Antibody variants against the toxin RelG

RelG is the toxin of a bacterial toxin–antitoxin pair. The site considered here is mostly helical, with a row of charged side chains beside a small hydrophobic patch.

Target sequence: MAWRAELSPRALKQLSKLDKPTARRIIDYLRETASGEDPRSRGKGLTGNLAGLWRYRVGNYRIIASIEDDELLILAINIDHRSRIYR

Starting antibody Fv: VH: QVQLVQSGAEVKKPGSSVKVSCKASGGDFSLEETSWVRQAPGQGLEYLGEVFPALGKLNYNKKFKGRVTITADKSTSTAYMELSSLRSEDTAVYYCARLGGGGLTPELNSAYWGQGTMVTVSS VL: DVVMTQSPLSLPVTLGQPASISCRSSQSLLHNDGNTYLNWFQQRPGQSPRRLIYKVSNRASGVPDRFSGSGSGTDFTLKISRVEAEDVGVYYCMQDVGDPLTFGQGTKLEIK

Backbone model:
């Protein structure tokens, strides 16, 4: 059994505004993460009002995802440009 | 693991249209670009355009923009390329392909090509 | 359009000898993400193309290590350290940064 990656309508709209190499790199990152054994081996768990969600980084973008263990699903729900100087 | 199977060879008259299909199995059709590339006999490769099904995003080589139409059917995992107003110089093998190139691993950056569809335009 | 220029266009090689193919682009292929999107494809006689190299120097899955890519900016090279009979075919560079995607003219590799 393998994980799969999907994107919410919001995340798809955000991707549509990116140039082709950037959008492809983000999608391929998610698919590569899903092809591994543990989607939490990358990224970081979020806290506070985003508790329960996961964050990945690809270049200057962060991806907020819901990792749904029962469905073996990584659902990207937000993709946003990092505006911070540090991490 | 990804397989792209194209429709069969076509013989067409000048001024007509041709529509080539490309059915994908394996991979994720909606999250992959399906590109169209042609090769005239003895010639090099020429990009026609592509579709990203999940985004509904199309890109056309402007050389062909007035004559080429690319579509996708997510329910059948099939992309289509239609070329209108055919001329003898459109005689070529037409390929669909997943040309990837932004991923982090060799598997995600492996290109997959259909078997090609010969389109012959003759009077 | 980004023009991709290959040399030589015809490359006869003796089995077991090295081969080198040059590709020059009319514009830098460096993307603002720090990657350079230059690819090499191989088309054996009667077959569909297959990717050999992506992002300048990375071998695609299943590609023997006798194939290597190098270069930066606008100048790129594909090398085969020891040519084998199965390497006969046409080699194309391709850029995937500019719109539209463009290929080089191809380099036909033949065994002398």
């Amino acid at each position: 059994m393998a994980w799969r990656a999907e994107l919410s309508p919001r995340a798809l709209k955000q991707l549509s505004k990116l140039d082709k190499p950037t959008a492809r790199r983000i999608i391929d990152y998610l698919r590569e993460t899903a092809s591994g054994e543990d989607p939490r081996s990358r990224g970081k768990g979020l806290t506070g009002n985003l508790a329960g969600l996961w964050r990945y980084r690809v270049g200057n973008y962060r991806i907020i995802a819901s990792i749904e263990d029962d469905e073996l699903l990584i659902l990207a729900i937000n993709i946003d440009h990092r505006s911070r100087i540090y991490r | 693991q990804v397989q792209l199977v194209q429709s069969g060879a076509e013989v067409k008259k000048p001024g007509s249209s041709v529509k080539v299909s490309c059915k994908a199995s394996g991979g994720d059709f909606s999250l992959e670009e399906t590109s169209w590339v042609r090769q005239a006999p003895g010639q090099g490769l020429e990009y026609l355009g592509e579709v990203f099904p999940a985004l509904g995003k199309l890109n056309y080589n402007k050389k062909f923009k007035g004559r080429v139409t690319i579509t996708a059917d997510k329910s059948t995992s099939t992309a289509y390329m239609e070329l209108s107003s055919l001329r003898s110089e459109d005689t070529a093998v037409y390929y669909c392909a997943r040309l990837g190139g932004g991923g982090l691993t060799p598997e995600l950056n492996s290109a997959y090509w259909g078997q090609g569809t010969m389109v012959t335009v003759s009077s | 359009d980004v023009v991709m220029t290959q040399s030589p266009l015809s490359l006869p090689v003796t089995l077991g000898q090295p081969a080198s193919i040059s590709c020059r682009s009319s514009q830098s292929l460096l993307h603002n993400d720090g990657n350079t999107y230059l690819n090499w494809f191989q088309q054996r006689p009667g077959q569909s193309p297959r990717r050999l190299i992506y992002k300048v120097s990375n071998r695609a899955s299943g590609v023997p290590d006798r194939f290597s890519g190098s270069g930066s900016g606008t100048d790129f090279t594909l090398k085969i350290s020891r040519v084998e009979a199965e390497d006969v075919g046409v080699y194309y560079c391709m850029q995937d940064v500019g719109d539209p995607l463009t290929f080089g003219q191809g380099t036909k590799l033949e065994i002398k």

Binder residues carry the prefix HC (heavy chain) or LC (light chain), unprefixed residues belong to RelG, and numbering is sequential along each chain. Every structure and every effect on binding is a computational judgment, not a measurement. The starting design is the first running best.

The variant with HC L55G, HC G102K and LC N35D should bind RelG less tightly than the running best. Glycine removes the side chain that rests on L12 and S16, while the lysine brings positive charge near R24 and R25. Either could hurt, but the variant has no reliable pose to show which.

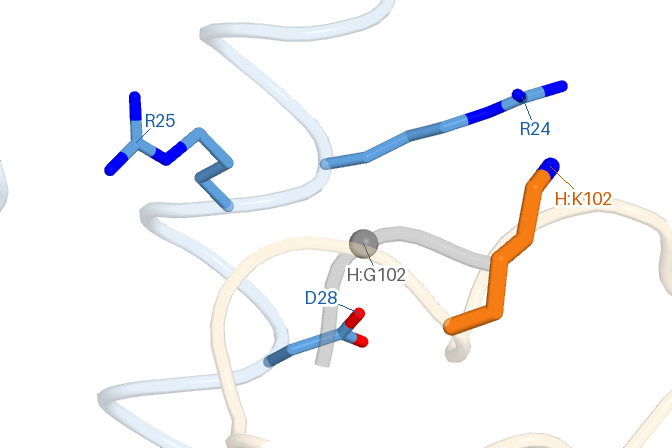
HC G102K near R24, R25 and D28, with the old side chain gray, the new one orange and target residues blue. Here and below, any dashes link polar atoms that lie close in one sampled model; the description keeps to bonds found in a majority of the models.

The complex bearing HC D28G and HC L31F is likely far looser than that of the running best. HC D28 only grazes A5 and R31, whereas HC L31 lies against L7. A ring may fit poorly there, and glycine may loosen the loop, though the new geometry is uncertain.

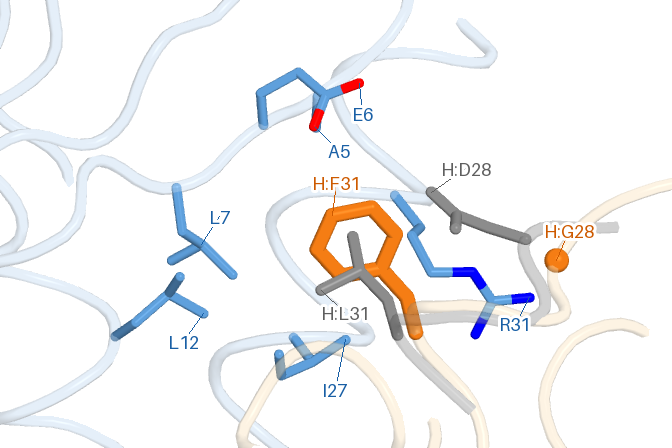
HC L31F and HC D28G near A5, L7, I27 and R31.

The binder bearing HC L31V, LC H31M and LC L101Q is predicted to stick less well than the running best. Methionine cannot replace the hydrogen bond from LC H31 to D19, and valine may fall short of L7. LC L101 has little contact to lose.

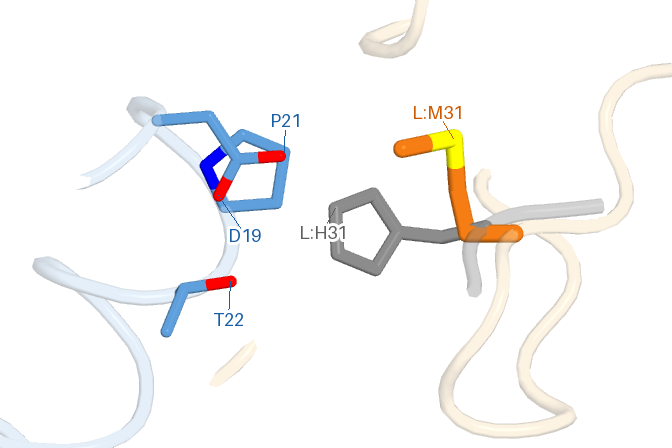
LC H31M near D19, P21 and T22, with the variant laid onto the earlier design's pose.

For HC E32Q with LC D33N, the computed call is far worse. The original carboxylates form salt bridges with R31 and R25, respectively. Amides keep roughly the same shape, which suggests that charge matters at one or both positions.

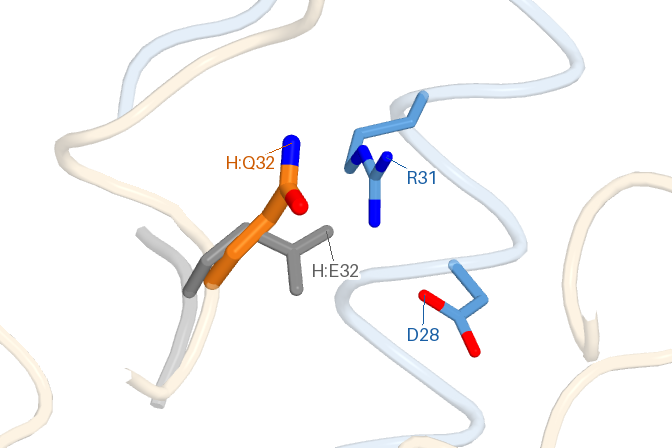
HC E32Q beside the target's D28 and R31.

The variant with HC G100A and LC L101K should bind much less tightly. Both positions sit at the margin of contact, near R24 and K20, respectively. No dependable pose emerges, but an added methyl could crowd the loop, and lysine could repel K20.

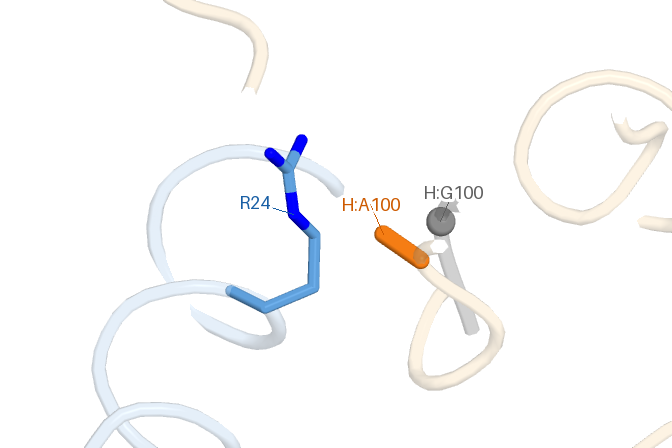
HC G100A beside R24.

The complex bearing HC E50D, HC G102E and LC Y37F is likely tighter than that of the running best. Where glycine made scant contact, HC E102 lies along R25, pairs with its charge and forms a backbone hydrogen bond to D28. HC D50 retains the salt bridge to K20, and LC F37 still covers P21 without the hydroxyl. Elsewhere, HC E107 gains a bridge to R31 and LC D96 loses one to K20. All three edits carry forward.

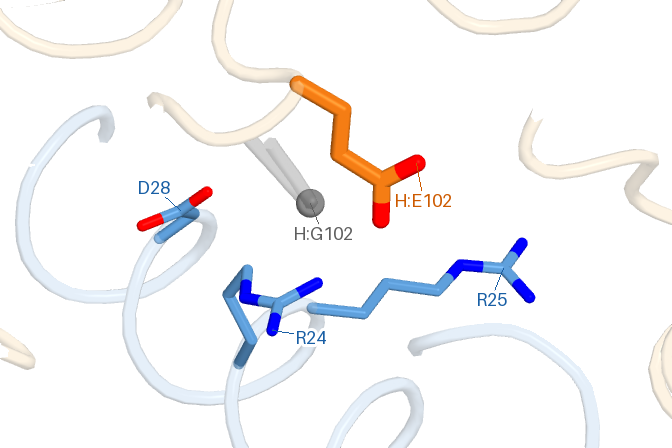
HC G102E among R24, R25 and D28.

The binder bearing HC D50E and HC E102G is expected to stick less well than this new running best. HC E50 still pairs with K20, but the bridges from HC E102 to R25 and HC E107 to R31 disappear. Since LC F37 remains, the preceding gain seems to owe something to one or both heavy chain edits.

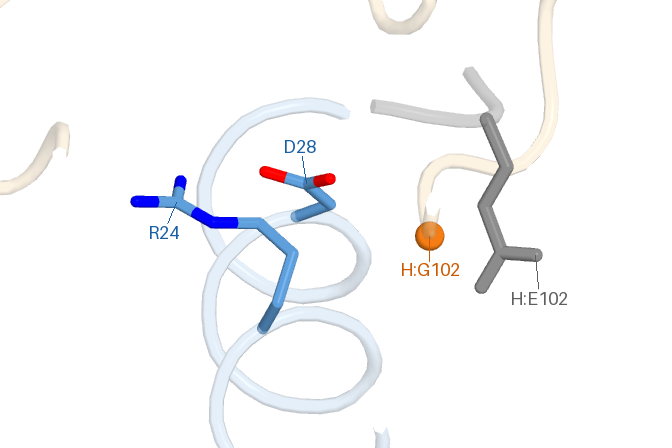
HC E102G near R24 and D28, with the old binder laid onto the new pose.

For HC E102R, HC E107R and LC F37Q, the prediction is far worse. Arginines replace the acidic partners of R25 and R31, plausibly turning attraction into repulsion. Glutamine also removes the flat ring that meets P21.

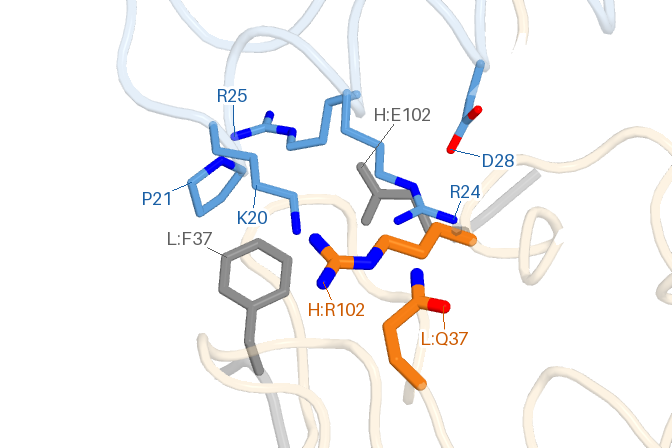
HC E102R and LC F37Q near P21, R24, R25 and D28.

The variant with HC L31K, HC L104P and LC D96T should bind much less tightly. Lysine puts a charge where leucine touches L7 and R31, proline may disturb the backbone that hydrogen bonds to the target's E32, and threonine cannot keep the salt bridge to R24. Without a trustworthy pose, these remain possibilities.

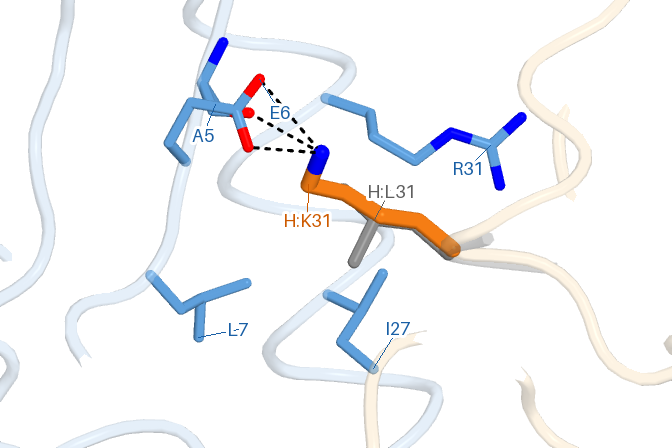
HC L31K near L7, I27 and R31.

The complex bearing HC F52W and HC E102G is likely far tighter than that of the running best. Phenylalanine rests on I27 alone, while the larger indole spreads across K20, A23, R24 and I27, a surface to which even the charged residues offer hydrocarbon stems. Glycine again gives up the bridge to R25, so broader packing is the more plausible source of the gain, although tryptophan is not tested alone. Both edits carry forward.

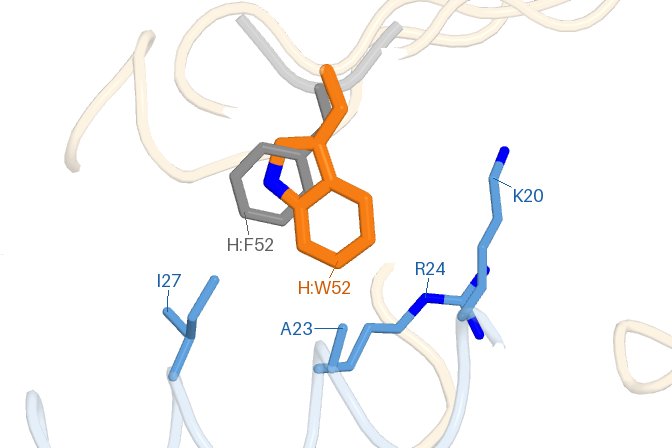
HC F52W against K20, A23, R24 and I27.

The binder bearing HC L31F and HC D50I is predicted to stick far less well. Isoleucine takes a charged partner away from K20, and phenylalanine replaces a leucine nestled against L7 and I27. The variant cannot be placed reliably, and the two effects cannot be separated.

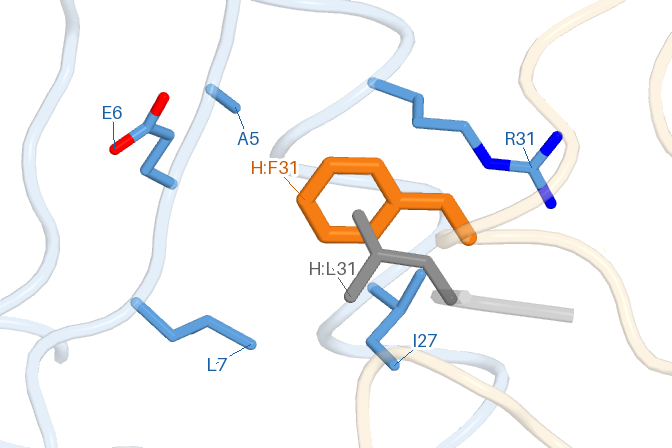
HC L31F near L7, I27 and R31.

For HC L55R, HC K57F and LC H31Y, the computed call is far worse. Arginine brings charge to a contact with L12, L15 and S16. The phenylalanine side chain cannot reproduce the hydrogen bonds from HC K57 to the backbone of S16 and L18, and tyrosine may be too long to preserve the histidine's bond to D19.

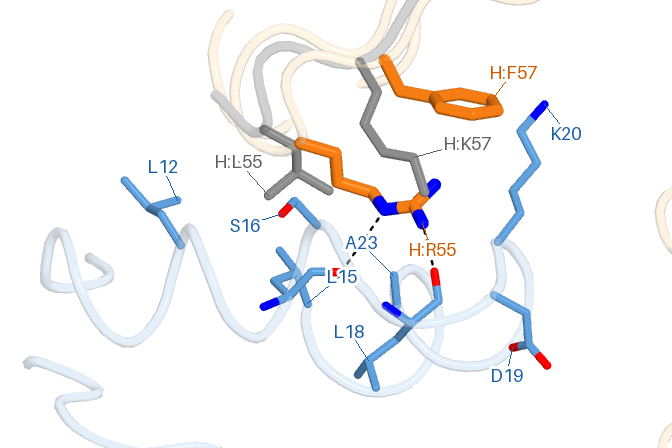
HC L55R and HC K57F near L12, L15, S16 and L18.

The variant with HC L31F, HC A54Y and LC D96Y should bind less tightly. HC F31 leaves L7 and I27 for R31 and a backbone hydrogen bond to R24, while HC Y54 reaches L7. LC Y96 trades a salt bridge with R24 for contact with K20 and P21. Although HC E32 picks up R24, HC G103 loses its bond to D28, so the added rings appear to rearrange the interface at a net cost.

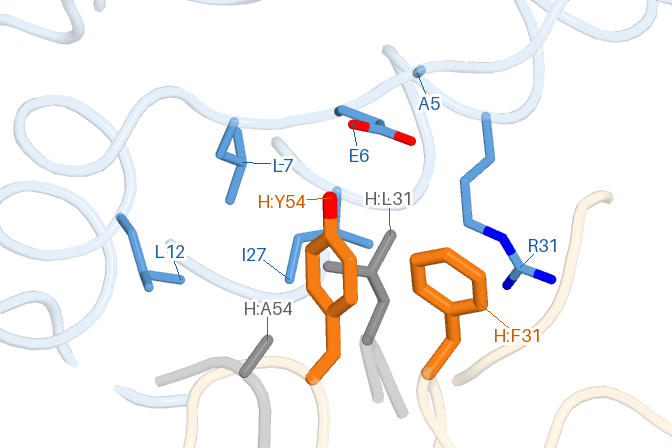
HC L31F and HC A54Y near L7, L12, I27 and R31.

The complex bearing HC E32Y, HC W52D and LC D33Y is likely far looser. The tyrosines remove the charges that pair with R31 and R25, and aspartate is too small and polar to cover A23 and I27 as tryptophan does. Any of these losses could account for the result.

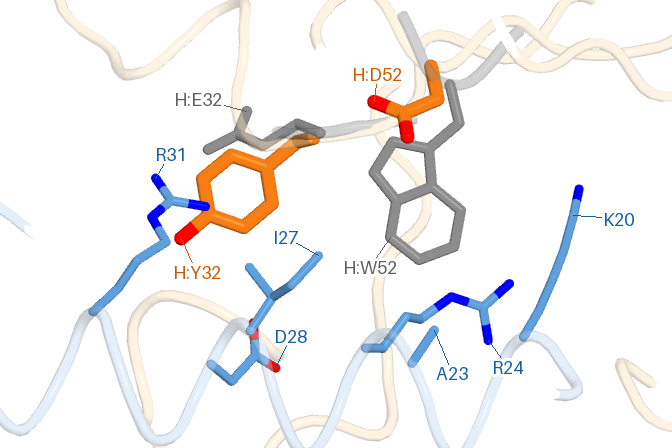
HC W52D and HC E32Y near A23, R24, I27 and R31, with the variant laid onto the earlier design's pose.

The binder bearing HC D50E, HC L108F and LC N35W is expected to stick better than the running best. HC E50 adds packing to its salt bridge with K20. HC F108 spans the target's R31, E32 and S35, where leucine met D28, and LC W35 lies against R25, where asparagine had no lasting contact. Aromatic faces suit arginine side chains, which may help, as may new backbone hydrogen bonds from HC L31, HC G102 and HC L104. The three edits carry forward together.

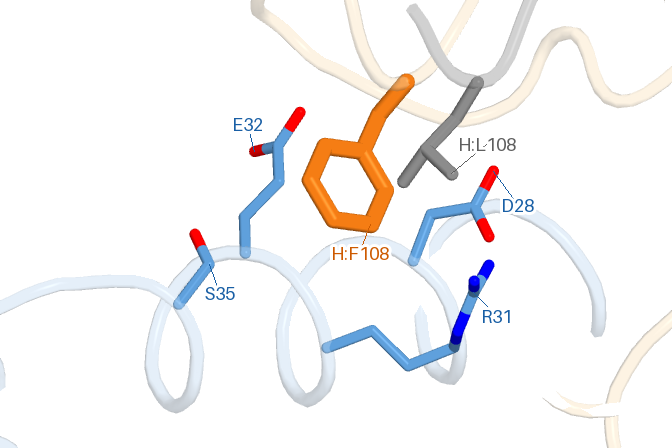
HC L108F beside the target's D28, R31, E32 and S35.

For HC E33P, HC F108L and LC W35N, the prediction is worse. Proline loses the salt bridges to K20 and R24, leucine no longer reaches S35, and asparagine lets go of R25. A new bridge from HC D28 to R31 apparently does not compensate.

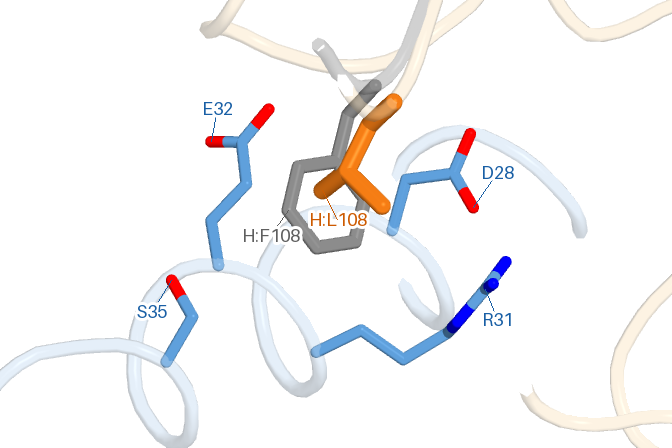
HC F108L beside the target's D28, R31, E32 and S35.

The best design overall differs from the start by HC F52W, HC L108F, LC N35W and LC Y37F, with HC positions 50 and 102 back at their starting residues. It is predicted to bind far better than the start, and its interface is modelled with confidence.

Final sequence: VH: QVQLVQSGAEVKKPGSSVKVSCKASGGDFSLEETSWVRQAPGQGLEYLGEVWPALGKLNYNKKFKGRVTITADKSTSTAYMELSSLRSEDTAVYYCARLGGGGLTPEFNSAYWGQGTMVTVSS VL: DVVMTQSPLSLPVTLGQPASISCRSSQSLLHNDGWTFLNWFQQRPGQSPRRLIYKVSNRASGVPDRFSGSGSGTDFTLKISRVEAEDVGVYYCMQDVGDPLTFGQGTKLEIK

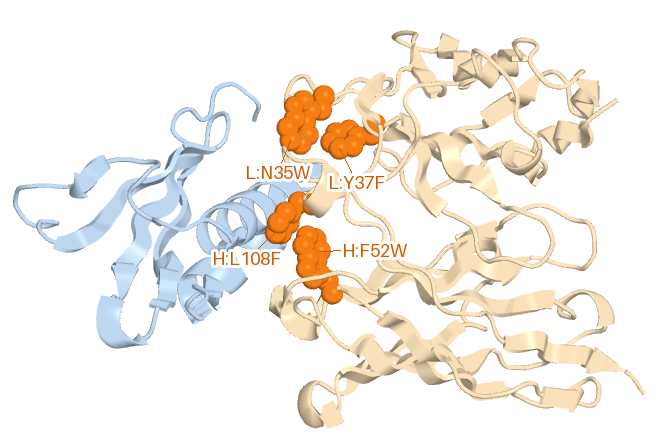
The whole final complex, with RelG pale blue, the binder pale orange and side chains that differ from the start as orange spheres.

Against RelG, the predictions favor acidic side chains facing the basic helix: HC E33 and HC E50 at K20, HC E33 also at R24, LC D33 at R25 and HC E32 at R31. Around these they favor aromatic packing, with HC W52 over A23, R24 and I27, HC F108 by R31 and S35, LC W35 on R25 and LC F37 on P21. Leucines at HC 31 and HC 55 suit the hydrophobic patch, while HC K57, LC H31 and the backbone of HC 102 to 105 supply hydrogen bonds.

The predictions disfavor neutralizing those acids, adding positive charge near the target's lysine and arginines, and putting proline at contact positions. Extra bulk is not favored everywhere, since every variant with phenylalanine at HC 31 fares worse. Because the edits come in groups, each preference at a single position remains an inference.